# A minibinder against a Brucella HD domain-containing protein

## The starting interface

The starting design is a 91-residue minibinder that lays its β-strands across helices and loops of the target, an HD domain-containing protein from Brucella. All structures and outcomes here are computed predictions, and no binding has been measured.

Target sequence: MNLAQPLDSDLHWPTIAGALSKLARFNGINRGPMLSVAQHCVMGADALANETGNMTFSAFFLLHDAHEALIGEWPRPAVLFLADTLHSTHNIPMQCVRDGVKEVKARLDEVIFRKAGLPQALPFAVKQMDERMLRAETLALFGKNALKNLAVPELPMPKLTGAIKPWAPMKAEEAWLDRLSRYLGIDWRAAA

Starting binder sequence: MLKSKTILENEETGKKVTVEATIDKKGKVVKLFVKEEGEKEREITIEELAKLFDADVSIEETERDGKPRFFLILKNKKTGNEIIMSGFRKK

The two are predicted to dock like this:
Amino acid sequence: MNLAQPLDSDLHWPTIAGALSKLARFNGINRGPMLSVAQHCVMGADALANETGNMTFSAFFLLHDAHEALIGEWPRPAVLFLADTLHSTHNIPMQCVRDGVKEVKARLDEVIFRKAGLPQALPFAVKQMDERMLRAETLALFGKNALKNLAVPELPMPKLTGAIKPWAPMKAEEAWLDRLSRYLGIDWRAAA
Amino acid sequence: MLKSKTILENEETGKKVTVEATIDKKGKVVKLFVKEEGEKEREITIEELAKLFDADVSIEETERDGKPRFFLILKNKKTGNEIIMSGFRKK
């Protein structure tokens, strides 16, 4: 697959689910089993459905990190380190690196969202839930002191359907595919 | 005619607003009703909806399985934050 020019035929929902279920939140730094990106997407989508009844918000949340199945997670501190390094060594404005990362993600999201029948957009409720999920995950995996030190707005905790306890990859993969059907109406078995 | 009804939140006030939109098969808005918390439902224009949310209002059309899908998008003029309505279907 050419990541710079992905085709709809390059995207396979079971492959995306499998990849997201094996990608660790927080770069796997928490003690114990990893919390997968797939579980993050499922639990946040379920919380949006629970809080709002809006399955469209849940659909966008389920897919908002799907590009990470293709390129992995690019943590903000690592992107900032790269940007700073290129500025100091090659006199590249730091904003160029940040804009490049955004463009890479936007190009992948365009293909993913188009395949899903969604417009290239991201509801504000989804952006907020991502921050709220970060807060809940930080509390569950690292405790109150880590949450207190987290540099994000104090947003309300999401109304989760269950505790944040890391799922095995197979469970996370199956849950993500189930929600793809539930929130987007995608028959991923037929599309294989 | 295709209809969608959903509850949106006004970013400025935090109040919930029930919006019902009717579009034709080309995705053009034909009718809009809003119900704000504590008020009667009323018919409004697209311009009035844009003013209520301080937003640019657009309709986006996508396709899946040979079928068009429509989304009403409100993009806040100050913040760029987006609100999306979907689920337009025959009633």

Binder Glu60, Thr62, Arg69, Phe71 and Ile73, on strands 4 and 5, cover the target's Gly117–Pro119 loop, while binder Arg64 hydrogen-bonds to the target backbone at Ala116, Leu184 and Gly185. On binder strand 6, Asn81 and Glu82 meet target Phe124, Ile84 rests against target Phe60 and Pro123, and Ser86 hydrogen-bonds to target Thr56.

## Strand 6 and its neighbors

In round 1, I83S/I84A is expected to strengthen the complex greatly. Binder Ala84 gives up the isoleucine's packing and forms a backbone hydrogen bond to target Asn54, while binder Ser83 only grazes the target. The pose shifts, bringing binder Thr6 to target Asn54 and binder Phe71 to target Thr56. A smaller side chain at 84 may let the strand settle closer, though neither substitution is tested alone. This variant becomes the running best.

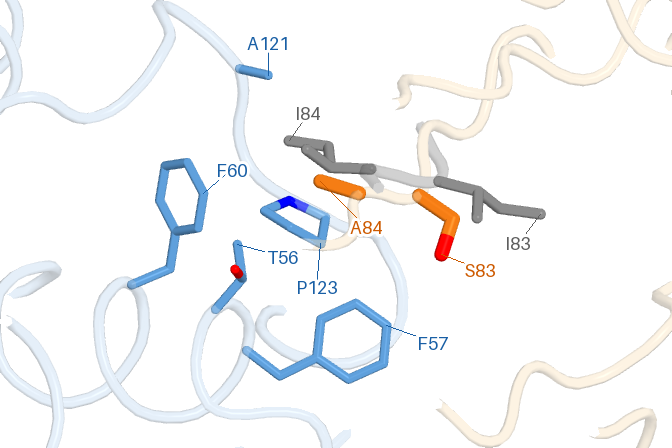
I84A and I83S near target Thr56, Phe57, Phe60 and Pro123, with old side chains gray, new ones orange and target residues blue. Each close-up shows one of several predicted models, with close polar atoms joined by dashes; the discussion ignores those that don't recur across predictions.

With R69E/N81D in round 2, the modelled binder appears to bind far less tightly. Binder residue 69 trades its hydrogen bond to the target's Gly117 backbone for one to target Thr56, and residue 81 leaves target Phe124 for a salt bridge with target Lys102. The added negative charges may draw the binder into a poorer pose, and both are discarded.

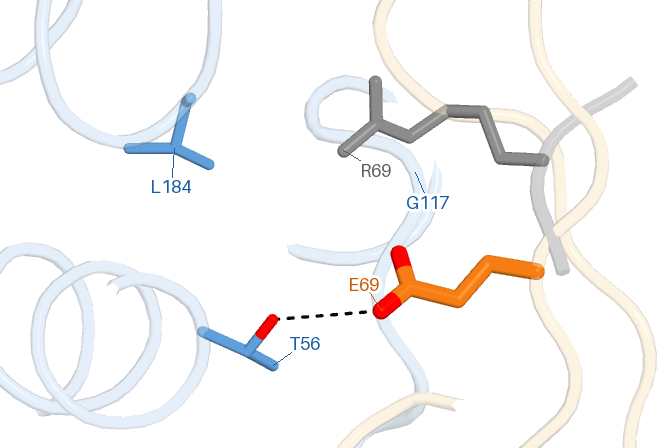
R69E with target Thr56, Gly117 and Leu184.

Next to the running best, the E82R/M85W variant of round 3 is predicted to bind worse. Binder Arg82 keeps the glutamate's contact with target Ala121 and its backbone pairing with target Phe124. Binder Trp85, like the methionine, only brushes the target. The contacts do not explain the loss, and the pair is dropped.

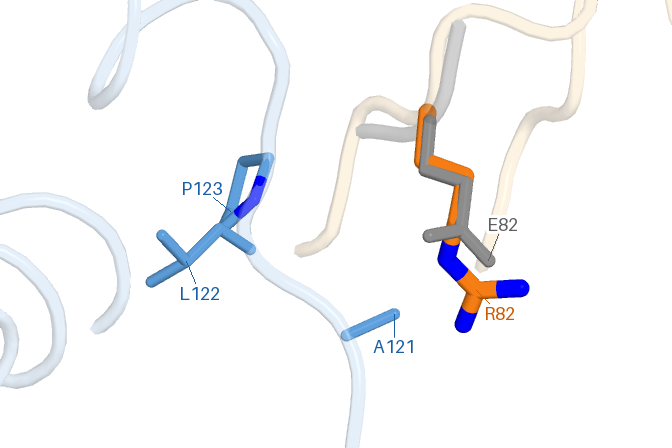
E82R with target Ala121, Leu122 and Pro123.

Computed binding after T6I/A84T, in round 4, is far worse than that of the running best. On binder strand 1, Ile6 lacks the hydroxyl group and loses the hydrogen bond to target Asn54. Binder Thr84 keeps its backbone bond and adds contact with target Thr56, where its branching may crowd the strand. Either change could be responsible, and neither is kept.

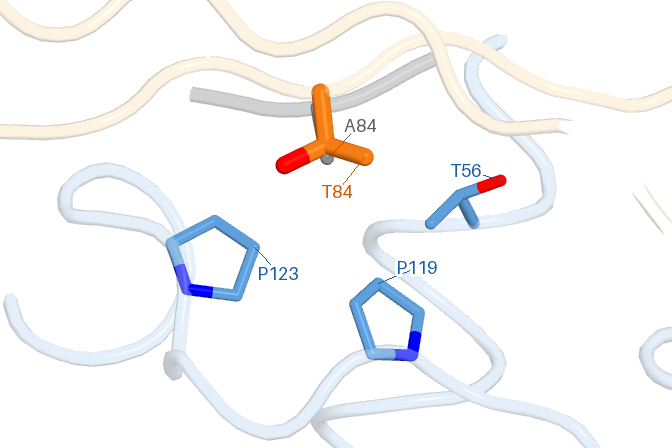
A84T with target Thr56, Pro119 and Pro123.

If T6S/E82Y is introduced, as in round 5, binding is predicted to improve. Binder Ser6 preserves the hydrogen bond to target Asn54, and binder Tyr82 retains the contacts with target Ala121 and Phe124. Unchanged contacts leave the cause open, although an aromatic ring may suit this nonpolar patch better than a carboxylate. Both substitutions are carried forward.

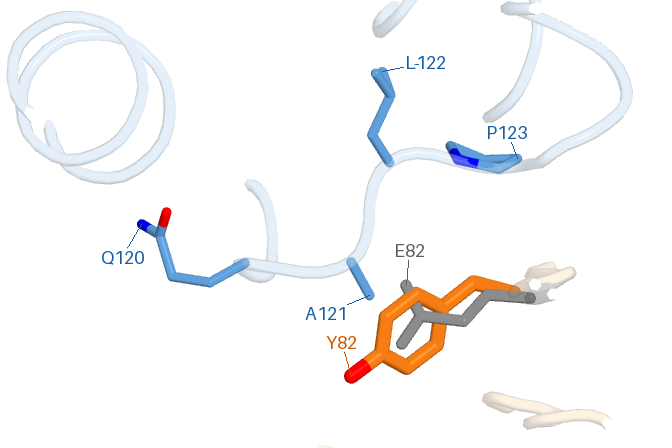
E82Y with target Gln120, Ala121, Leu122 and Pro123.

In round 6, I59V/S86Q is expected to leave the complex about as stable. Binder residue 59 makes no lasting target contact in either form. Binder Gln86 loses the backbone bond to target Thr56, while binder Met85 takes over the bond to target Asn54 and gains packing, perhaps in compensation. The running best stands.

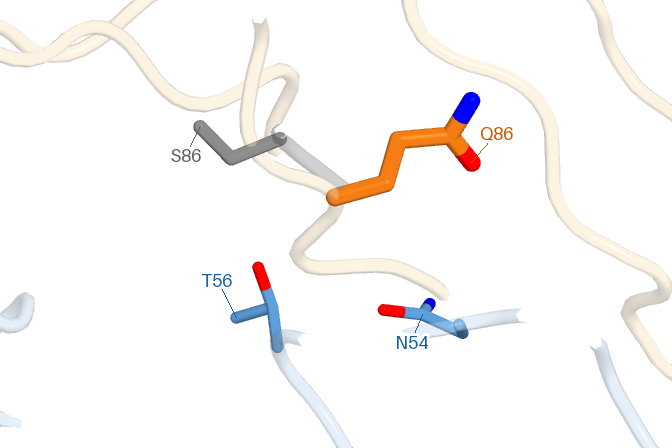
S86Q with target Asn54 and Thr56.

With S6T/N81R/Y82R/S83I in round 7, the binder is predicted to bind less tightly. Both arginines preserve the earlier contacts around target Phe124, but binder strand 1 loosens: residue 6 loses its hydrogen bond to target Asn54, Ile7 its backbone pairing with target Thr52, and Leu8 its contact with target Phe57. That loosening may explain the decline, and the set is dropped.

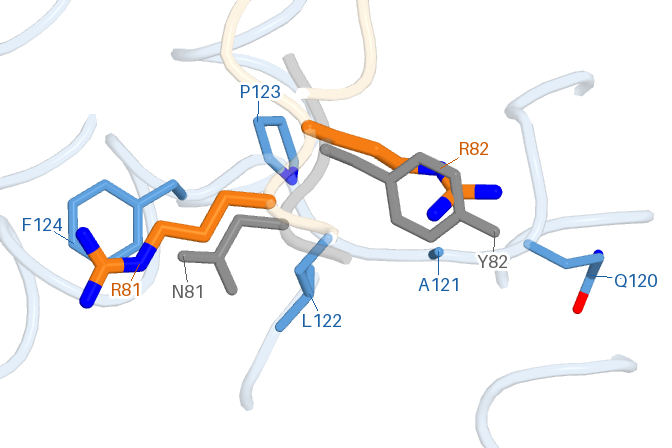
Y82R and N81R along target Gln120 to Phe124.

## Strands 4 and 5 and the surrounding contacts

Next to the running best, the T62L/R64M/N81I/A84M variant of round 8 binds far worse in the prediction. Nonpolar side chains at binder positions 62 and 64 cannot keep the hydrogen bonds to the target backbone, including those at Gly117 and Ala116. Binder Met84 reaches target Phe60, Pro119 and Pro123, but the added packing does not rescue the variant, which is discarded.

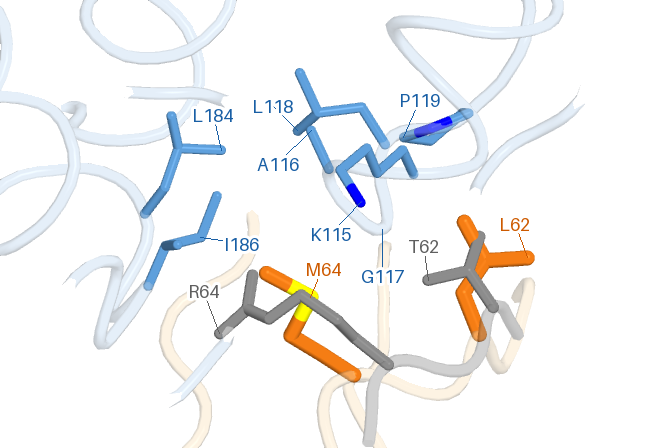
R64M and T62L with target Ala116, Gly117, Pro119 and Ile186.

Predicted binding after R64L/R69T, in round 9, is on par with that of the running best. Binder Leu64 touches only target Ile186, and binder Thr69 loses contact with target Gly117. The arginines' hydrogen bonds therefore seem dispensable, perhaps because fixing such flexible side chains in place offsets the benefit. The pair is not adopted.

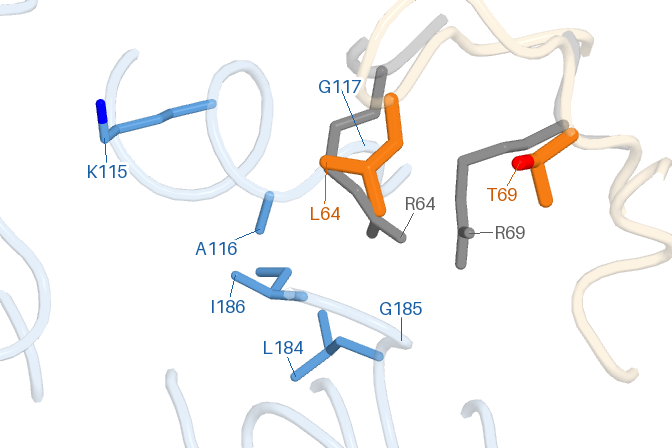
R64L and R69T with target Ala116, Gly117, Leu184 and Ile186.

If R64D/S86H is introduced, as in round 10, binding is expected to stay about the same. Binder Asp64 no longer engages the target, while binder His86 lies against target Met55 and hydrogen-bonds to target Thr56. The effects may cancel, or both may be small. The running best is unchanged.

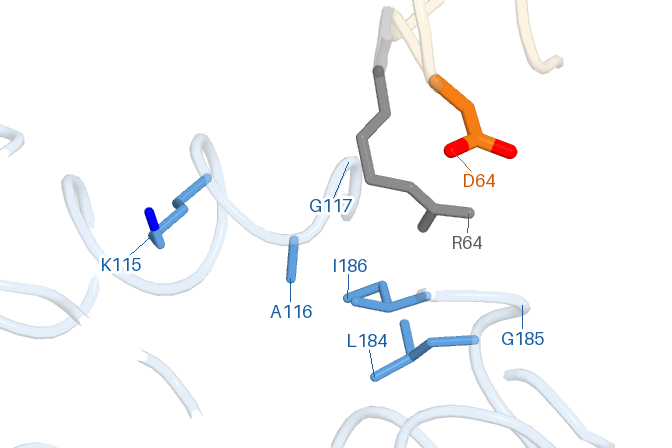
R64D with target Ala116, Leu184, Gly185 and Ile186.

In round 11, E60M/I73V/N81R/A84I is expected to weaken the complex greatly. In the running best, these positions lie by target Pro119, Ala121, Phe124 and Asn54. The variant cannot be placed reliably on the target, so its contacts offer no explanation, though renewed bulk at binder position 84 is a plausible factor. It is set aside.

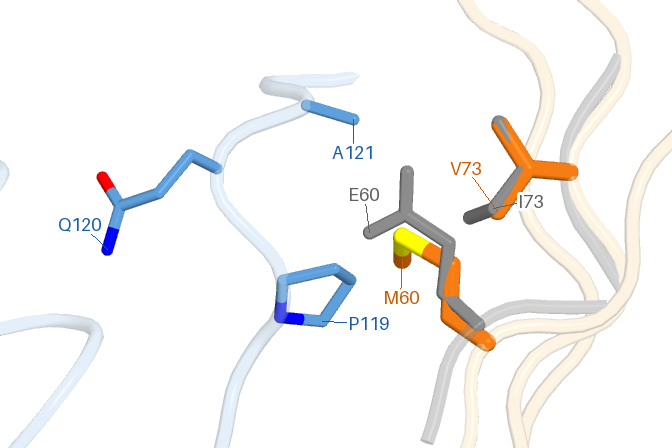
E60M and I73V, laid onto the earlier design's pose, with target Pro119, Gln120 and Ala121.

## The face toward target Thr52–Thr56 and Pro119

With S6Y/N81L in round 12, the modelled binder appears to bind far less tightly. Binder Tyr6 loses the hydrogen bond to target Asn54, while binder Leu81 stays against target Phe124. Binder Leu8 also leaves target Phe57, suggesting that the large ring displaces strand 1, although position 81 may contribute. Neither substitution is kept.

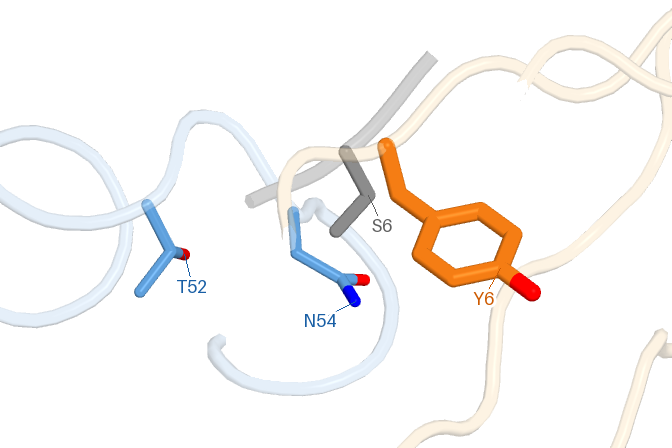
S6Y with target Thr52 and Asn54.

Next to the running best, the I7V/F71Y variant of round 13 is predicted to bind about equally well. Binder Tyr71 keeps most of the ring's packing and adds a hydrogen bond to the target's Gly117 backbone. Binder Val7 loses its pairing with target Thr52, and binder Ser6 its bond to target Asn54. Gain and loss may balance, and the running best stands.

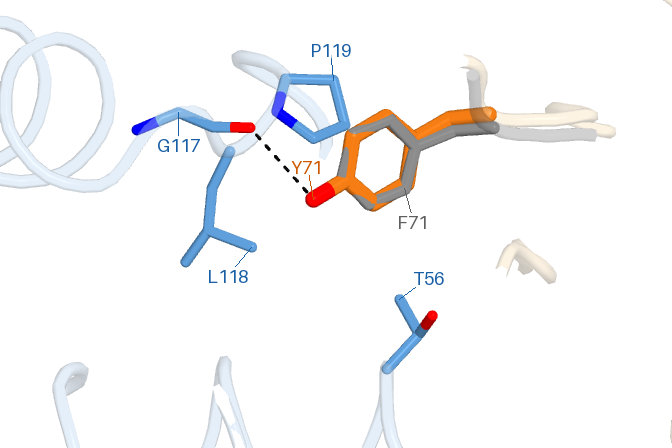
F71Y with target Thr56, Gly117, Leu118 and Pro119.

Computed binding after E61K/I73S/S86Q/G87L, in round 14, is better than that of the running best. Binder Ser73 gives up the isoleucine's packing against target Pro119 and Ala121, while binder Tyr82 gains contact with target Pro123. Binder Gln86 keeps the backbone bond to target Thr56, and binder Lys61 and Leu87 make no lasting target contact. Less bulk at 73 may let the tyrosine settle, but the contacts give no clear explanation. All four are carried forward.

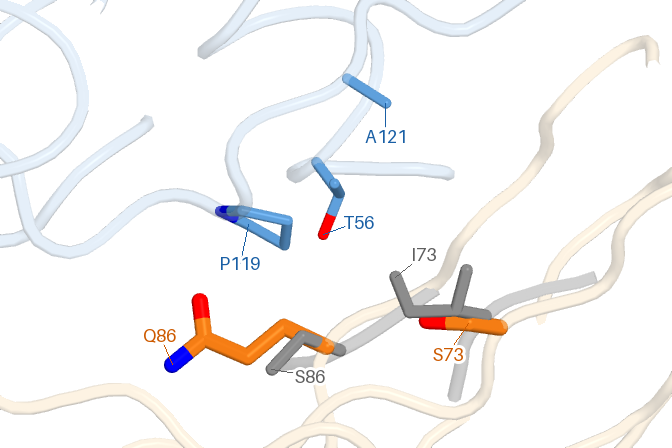
S86Q and I73S with target Thr56, Pro119 and Ala121.

If E63Q/Y82M/A84L/M85S is introduced, as in round 15, binding is predicted to weaken. Binder Met82 loses the ring's contact with target Pro123, which binder Leu84 now touches along with target Phe60 and Pro119. Binder Ser85 adds a hydrogen bond to target Asn54, and binder Gln63 remains peripheral. The missing ring or the bulk at 84 may outweigh the new contacts, and the set is dropped.

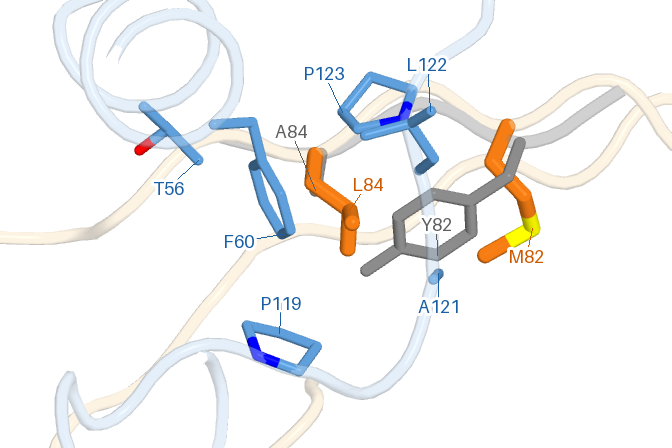
A84L and Y82M with target Phe60, Pro119, Ala121 and Pro123.

In round 16, I7L/F88I is expected to leave the complex essentially unchanged. Binder Leu7 preserves both packing and backbone pairing with target Thr52, and binder loop residue 88 loses only a glancing contact with target Met55. Neither is adopted.

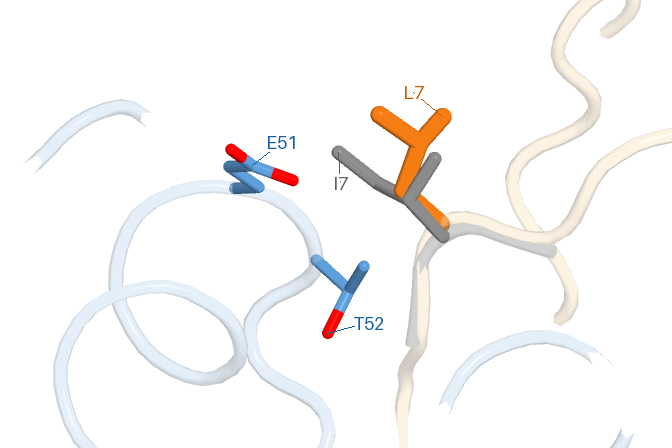
I7L with target Glu51 and Thr52.

## The interface as a whole

The best design overall comes from round 14 and carries T6S/E61K/I73S/E82Y/I83S/I84A/S86Q/G87L. It is predicted to bind far better than the starting design, with a confidently modelled interface.

Final binder sequence: MLKSKSILENEETGKKVTVEATIDKKGKVVKLFVKEEGEKEREITIEELAKLFDADVSIEKTERDGKPRFFLSLKNKKTGNYSAMQLFRKK

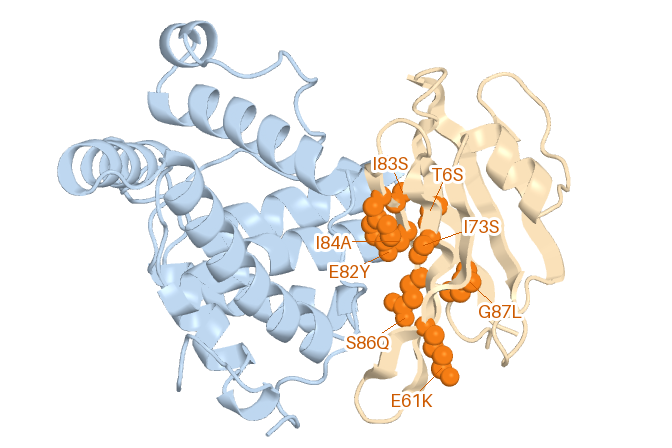
The final complex, with the target pale blue, the binder pale orange and side chains that differ from the start as orange spheres.

The predictions favor a binder whose backbone hydrogen-bonds to the target, from binder positions 7, 82, 84 and 86 to target Thr52, Phe124, Asn54 and Thr56, respectively. Because substitutions always come in groups, side-chain preferences are inferences. The favored binder has alanine at 84, small polar serines at 6 and 83, tyrosine at 82 and asparagine at 81, with its Thr62 and Phe71 covering the target's Gly117–Pro119 loop. Binder positions 64 and 86 tolerate varied side chains, and 73 need not be hydrophobic.

The predictions disfavor variants with anything larger than alanine at 84, bulky residues at 6, arginine at 82, replacements for binder Asn81, or paired acidic residues at 69 and 81. On this surface, they appear to reward a close backbone fit more than added side-chain packing.